# Fitting a helical minibinder to 3-oxoacyl-ACP reductase

The site considered here, on 3-oxoacyl-ACP reductase from Maricaulis, mixes nonpolar side chains with polar and charged groups. Covering a nonpolar surface is generally favorable, but covering a polar group is costly unless a new partner replaces the water it loses. A binder has to reconcile the two.

Target sequence: MTGQLAGKRALITGSSHGVGLAAAHMFAAQGAEVVLHGNQNMADADTAVQAIGPAALGAVQADLSLPGAGRDLYDAALHLASGRLDIIVNNAGIHWASPLDSSDTDWESSWATTLQVNLMAVADICRAAIPEMVASGGGSIINIASRAGYRGEDRNHMAYGASKGALLSLTKTIARQWGSDGVYAYALAPGWIDTRMGPQHEDDRTRAKAEIPIGELAHPDEIAAMCAFLASGACRSATGSCIDINGASYVR

Starting binder, 68 residues: GEEDEEDEEDEERQERIQELAQQFVRKYRQIRQNAKQQGADDPEGKAEIQEQIQELFEEFQEEVEDVN

Computed backbone of the complex, before any changes:
Amino acid sequence: MTGQLAGKRALITGSSHGVGLAAAHMFAAQGAEVVLHGNQNMADADTAVQAIGPAALGAVQADLSLPGAGRDLYDAALHLASGRLDIIVNNAGIHWASPLDSSDTDWESSWATTLQVNLMAVADICRAAIPEMVASGGGSIINIASRAGYRGEDRNHMAYGASKGALLSLTKTIARQWGSDGVYAYALAPGWIDTRMGPQHEDDRTRAKAEIPIGELAHPDEIAAMCAFLASGACRSATGSCIDINGASYVR
Amino acid sequence: GEEDEEDEEDEERQERIQELAQQFVRKYRQIRQNAKQQGADDPEGKAEIQEQIQELFEEFQEEVEDVN
Repeated sequence: MTGQLAGKRALITGSSHGVGLAAAHMFAAQGAEVVLHGNQNMADADTAVQAIGPAALGAVQADLSLPGAGRDLYDAALHLASGRLDIIVNNAGIHWASPLDSSDTDWESSWATTLQVNLMAVADICRAAIPEMVASGGGSIINIASRAGYRGEDRNHMAYGASKGALLSLTKTIARQWGSDGVYAYALAPGWIDTRMGPQHEDDRTRAKAEIPIGELAHPDEIAAMCAFLASGACRSATGSCIDINGASYVR
Repeated sequence: GEEDEEDEEDEERQERIQELAQQFVRKYRQIRQNAKQQGADDPEGKAEIQEQIQELFEEFQEEVEDVN
């Protein structure tokens, strides 16, 4: 199989549905072998493995809200990939509410869990991946952030926005410190994506589209295609960048 | 300062890469929309779409290399 990712092996977190699943299919179509990841949706992850076929090296179950789970996920994925992962797509995340009027317990739990899943698990995966990539002559890390990391978020999702902003800084550090070792890191900042987690009611969809100058929600395949483009090495000079895919609903 | 000049060059490079990435996404979206309108769901239609996507990747790889 020819393709921009021929011979590459990737771990894609949160790949039982949505953007992560689209990326797994896109990577396989471009010649990569992929390790999928799920948590409560392992039946969906197993179905995706079967649908992708031989290019899917397997799926790993991991609850990234648990301390240490990011390292464990990476180690299991590395085992499935026979000791080599060239590409990491950190897509798993949560969008939990943290309203000001929450109880102290709910506030603290929502923030802690959001930061653990959206940031610390990513950092732990990168911590594990970077030395292996350096030893192998390079690799690519793609962090799925959000326009919320630049624009901010609504009043009920302060933790989400903060977590996605932190990914931007993490990405820059990785790029600046390990780029000379061939480790390239990128962030993607999507806006509203047409998935089950995006706006579902017609009034909400109309309002979301009105914020978007091109008038359409992004399709998960568009995010997946950009992941493949970045992972191919075609954009090495863009290491450390955050690429906005929000239809100009936010510019900076 | 020397640090300010490096930052400006990095910002210009990143802006050019962002523009190319937006062009990539727009062209990819057009390929998908054309395929949907033409009902290209059979294996030959999917193979043609994959070839167009491959050509798009090659085109933008060349453009990104020119930015360097």

Every structure and outcome below comes from computation, and none from experiment. Each design adds mutations to the running best and is compared with it. At first the running best is the starting binder, which the modelling cannot place on the target with confidence.

## Along the binder's two helices

What is the effect of I17→S/N68→Q on the binder's affinity for the target?

Prediction: Affinity decreases. Position 17 in the first helix trades a nonpolar side chain for a small hydroxyl-bearing one, and the amide at the binder's tail grows longer. Neither version has a reliable pose, so contacts cannot explain the decline.

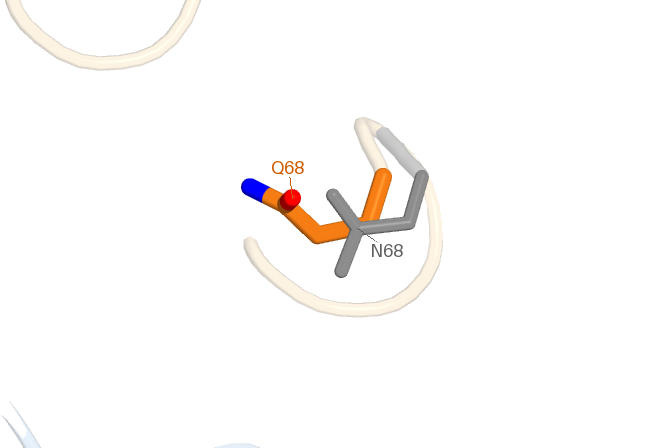
N68→Q, with the old binder laid onto the new pose and no target residue near enough to draw; close-ups show old side chains in gray, new ones in orange and target residues in blue. The close-ups each come from a single predicted structure, whose polar contacts are dashed; a bond that most other predictions lack is treated as absent in the text.

How does Q33→L/F60→Y fare against the running best?

Prediction: It fares worse. The first helix loses an amide in favor of a hydrocarbon, and a ring on the second helix gains a hydroxyl. The placement stays uncertain, and neither mutation can be singled out.

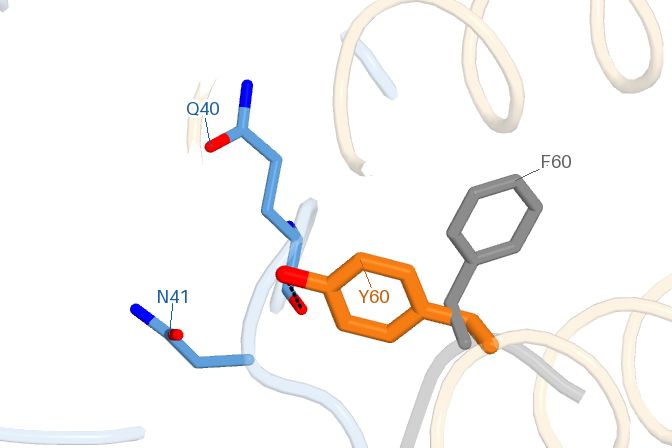
F60→Y near target Q40 and N41, with the old binder laid onto the new pose.

What is R32→L/F57→Y likely to do to binding?

Prediction: Likely diminish it. These mutations remove a positive charge from the first helix and make a ring on the second more polar. There is again no trustworthy interface in which to seek the cause.

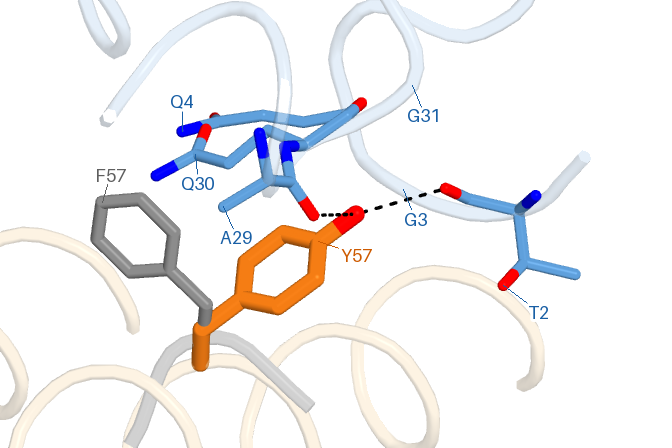
F57→Y near target Q4, A29 and Q30, with the old binder laid onto the new pose.

Does V25→H make this a better binder?

Prediction: No, a worse one. A small branched hydrocarbon on the first helix becomes a larger, polar ring. The decline belongs to this mutation alone, but without a settled pose its reason is unknown.

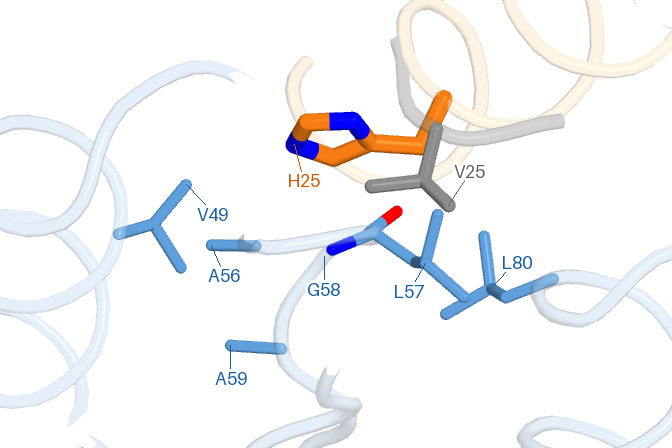
V25→H near target V49, L57 and L80, with the old binder laid onto the new pose.

Is Y28→I harmful or helpful?

Prediction: Harmful, apparently. Isoleucine replaces a broad aromatic face on the first helix with a shorter, branched shape. Neither version docks convincingly, so no particular lost contact can be blamed.

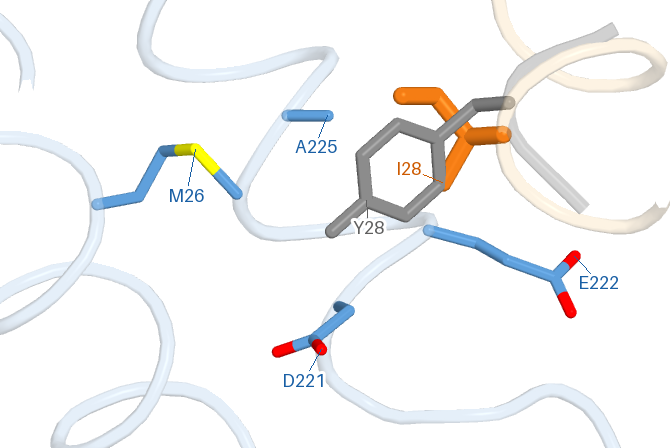
Y28→I beside target M26, D221, E222 and A225.

## Around target S241 and F229

How does Q14→E/F60→M affect affinity?

Prediction: Affinity increases greatly. The binder goes from having no reliable pose to a defined one, in which E14 on the first helix hydrogen-bonds to target S241 and M60 on the second rests against target F229.

A carboxylate is a good acceptor for a serine hydroxyl, and flexible methionine may fit against the target's ring more easily than rigid phenylalanine does. Either or both could account for the gain. This design becomes the running best.

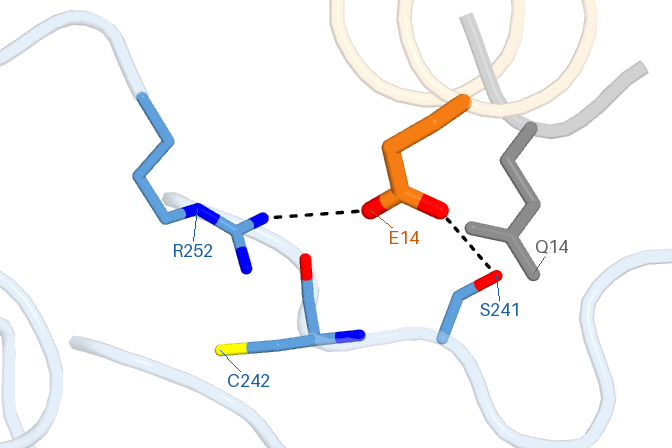
Q14→E beside target S241, C242 and R252.

How does E14→Y/F24→L compare with the running best?

Prediction: It fares far worse. In the running best, E14 bonds to target S241, while F24 on the same helix lies across target A225, M226 and F229. The variant has no dependable pose.

Tyrosine is bulkier than glutamate and uncharged, and leucine offers less surface than phenylalanine. The hydrogen bond, the nonpolar packing or both may have suffered.

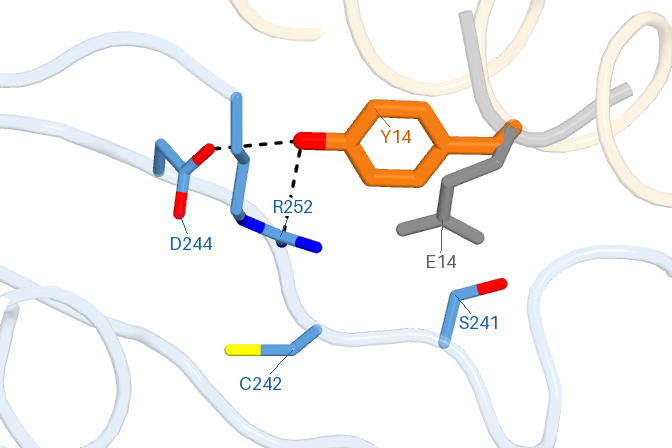
E14→Y beside target S241, C242, D244 and R252.

What is Q18→M/F57→M likely to do to binding?

Prediction: Likely diminish it sharply. Binder Q18 hydrogen-bonds to the backbone of target strand residues C242 and D244 and also leans on D244. On the second helix, F57 fits against target Q4, A228 and F229. With both replaced, the pose becomes uncertain.

Methionine cannot reproduce an amide's hydrogen bonding, nor does it have a ring's flat face. Both are plausible causes, and this design does not separate them.

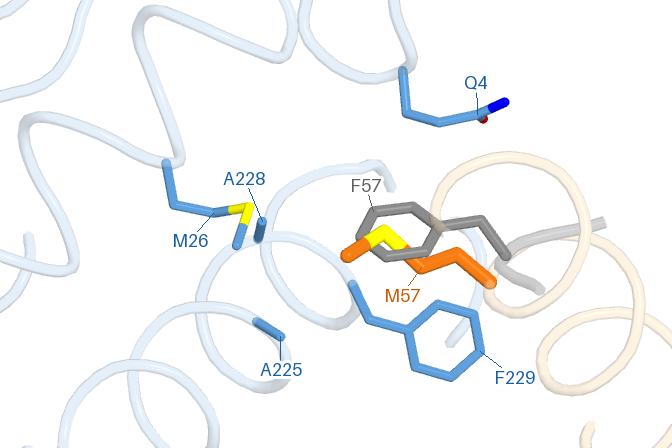
F57→M, laid onto the earlier design's pose, among target Q4, M26, A225, A228 and F229.

## The side facing target Q4, M26 and Q30

Does Q54→S improve the binder?

Prediction: Yes, it does. Q54 on the second helix only grazes target T2, G3, Q4 and Q30. The shorter S54 sits against target Q4 and hydrogen-bonds to target Q30.

Contacts appear elsewhere too: binder R13 bonds to the backbone of target T239, binder R32 meets target D221, and binder Q50 meets target A29. This suggests that a smaller side chain lets the whole binder settle differently. S54 is carried forward.

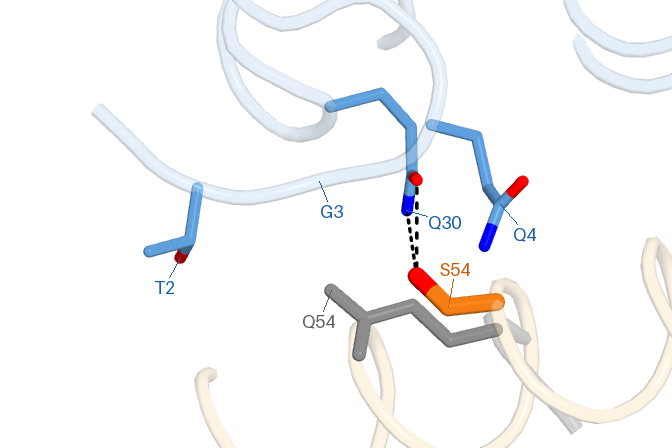
Q54→S beside target T2, G3, Q4 and Q30.

Is F24→M/E58→P harmful or helpful?

Prediction: Very harmful, apparently. Before the change, F24 covers target A225, M226 and F229, and E58 hydrogen-bonds to target Q4. Afterward the binder cannot be placed with confidence.

Proline removes the carboxylate and, lacking a backbone NH, tends to disrupt a helix. That could be enough by itself. Both designs that replace F24 do badly, but each carries another mutation, so the need for this ring remains an inference.

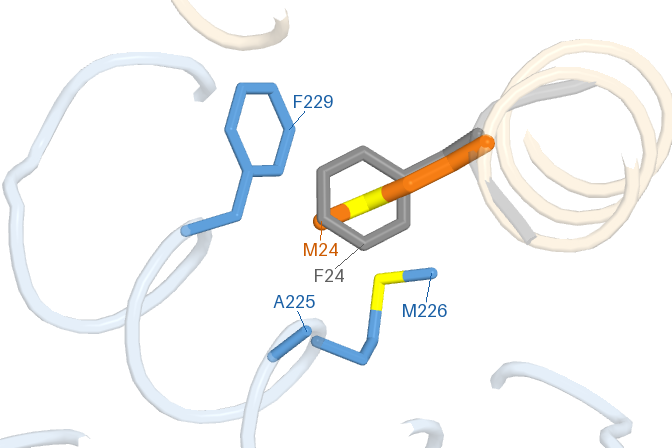
F24→M beside target A225, M226 and F229.

What effect does Q50→A have on affinity?

Prediction: No discernible effect. Q50 on the second helix touches target A29 and bonds to target Q30 through both side chain and backbone. Alanine keeps only the backbone bond.

The side-chain contacts seem to be worth little, perhaps because water serves an amide about as well as the target does. The running best keeps Q50.

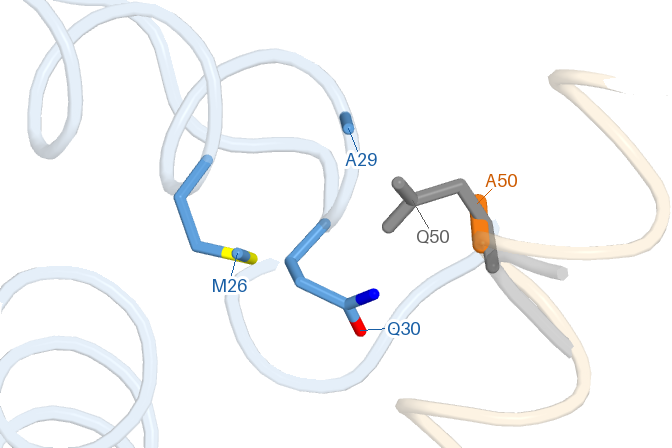
Q50→A beside target M26, A29 and Q30.

## Along the target's surface from D221 to S237

How does E14→S/Y28→N fare against the running best?

Prediction: It fares far worse. E14 supplies the bond to target S241, and Y28 spreads over target M26, D221, E222 and A225. The variant loses its defined pose.

Serine may be too short to reach S241, and asparagine is small and polar where tyrosine offers a broad packing surface. The blame cannot be divided, though the earlier decline with Y28→I also fits a preference for a ring here.

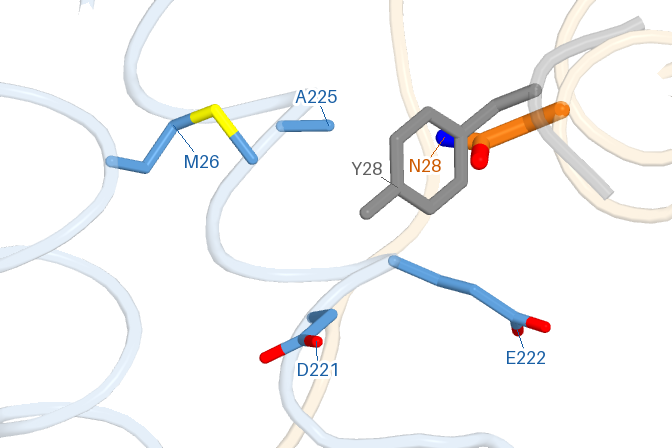
Y28→N, laid onto the earlier design's pose, beside target M26, D221, E222 and A225.

What is V25→I/V64→W likely to do to binding?

Prediction: Likely enhance it. V25 hardly reaches target E222, M226 and I245, whereas I25 packs against M226 and I245. On the second helix, V64 contacts only target C235. W64 keeps that contact, extends to target F229 and hydrogen-bonds to target S237. Binder Q22 also gains a bond to the backbone of target D244, while binder Q50 loses its backbone bond to target Q30.

Both larger side chains appear to fill unused space, and tryptophan combines a wide nonpolar face with an NH donor. Size alone is probably not enough at position 25, since polar histidine did worse there in the starting binder. The pair shares the credit and joins the running best.

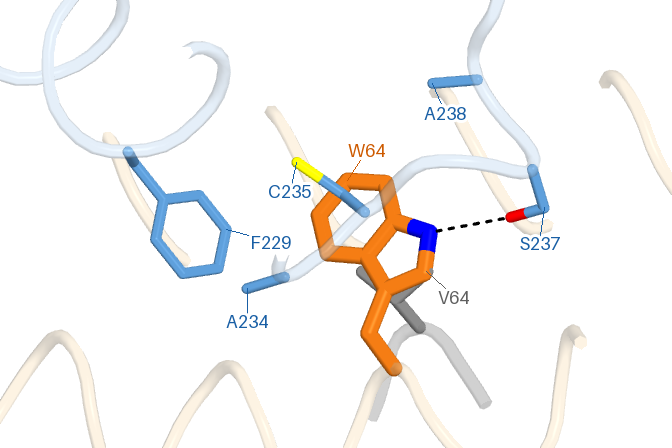
V64→W among target F229, A234, C235, S237 and A238.

Does D7→E/Y28→F make this a better binder?

Prediction: Yes, it does. Position 7 makes no lasting contact with the target as either acid, and F28 covers the same target residues as Y28: M26, D221, E222 and A225. Elsewhere, binder I17 gains packing against target S237, and binder S54 loses its bond to target Q30.

These contacts do not clearly explain the gain. Phenylalanine may keep the useful ring while shedding a hydroxyl that is costly to bury, or glutamate may stabilize the first helix better than aspartate. Both mutations are carried forward.

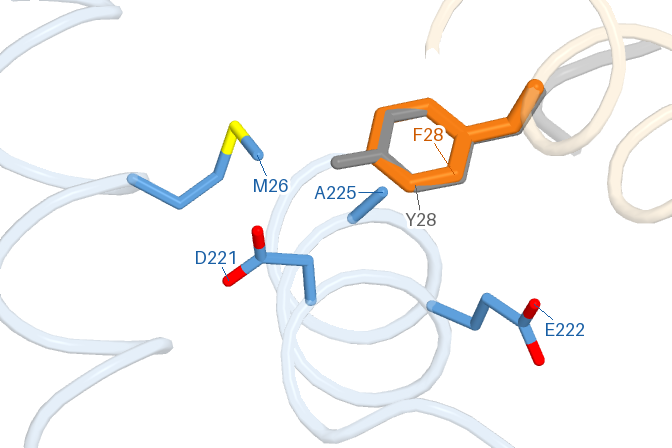
Y28→F beside target M26, D221, E222 and A225.

Is R13→K/I53→E harmful or helpful?

Prediction: Neither, apparently. R13 by now only brushes target S237, and K13 rests against it. Conversely, I53 packs on target M26, which E53 scarcely touches. Binder R32 gives up its hydrogen bond and packing with target H219 but gains packing on target D221, and binder Q50 gains a bond to the backbone of target A29.

Glutamate is a less natural neighbor for methionine than isoleucine is, so gains and losses may cancel, or these positions may matter little. The running best is unchanged.

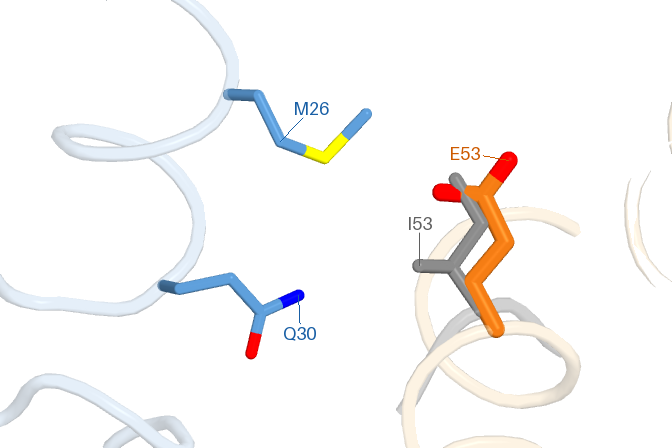
I53→E beside target M26 and Q30.

## What the target asks of a binder

The best design overall carries D7→E/Q14→E/V25→I/Y28→F/Q54→S/F60→M/V64→W. It has a confidently modelled interface and is predicted to bind far better than the starting binder.

Final sequence: GEEDEEEEEDEEREERIQELAQQFIRKFRQIRQNAKQQGADDPEGKAEIQEQISELFEEMQEEWEDVN

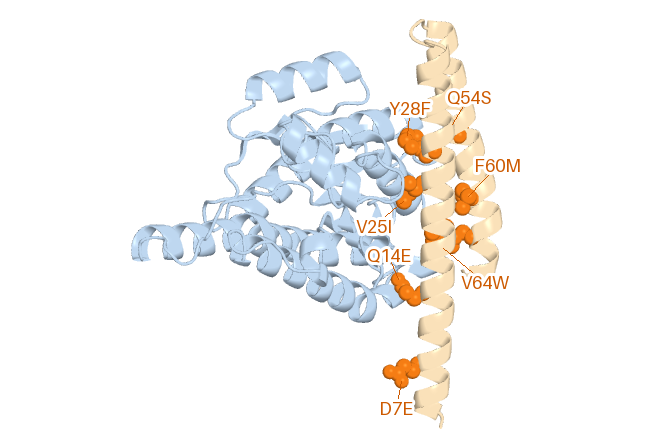
The final complex, with the target in pale blue, the binder in pale orange and side chains that differ from the start as orange spheres.

The predictions favor a nonpolar center built from both binder helices. F24, F57, M60 and W64 gather around target F229, I25 reaches target M226 and I245, and F28 covers target M26 and A225. Rings appear to suit positions 24, 28, 57 and 64, methionine position 60, and isoleucine position 25. Most of these preferences rest on paired mutations.

Around that center, the predictions favor polar groups with specific partners. Binder E14 bonds to target S241, and the binder amides Q18 and Q22 bond to the backbone of target C242 and D244. Binder R29 and R32 form salt bridges with target E222 and D221, and binder N68 bonds to target A234, R236 and S237, although none of these residues is tested alone. Small serine is favored over glutamine at binder position 54, while position 50 tolerates alanine.

The predictions argue against shrinking the rings at 24, 28 or 57, replacing E14 or Q18 with side chains unable to keep their hydrogen bonds, placing histidine at 25, or putting proline into the second helix.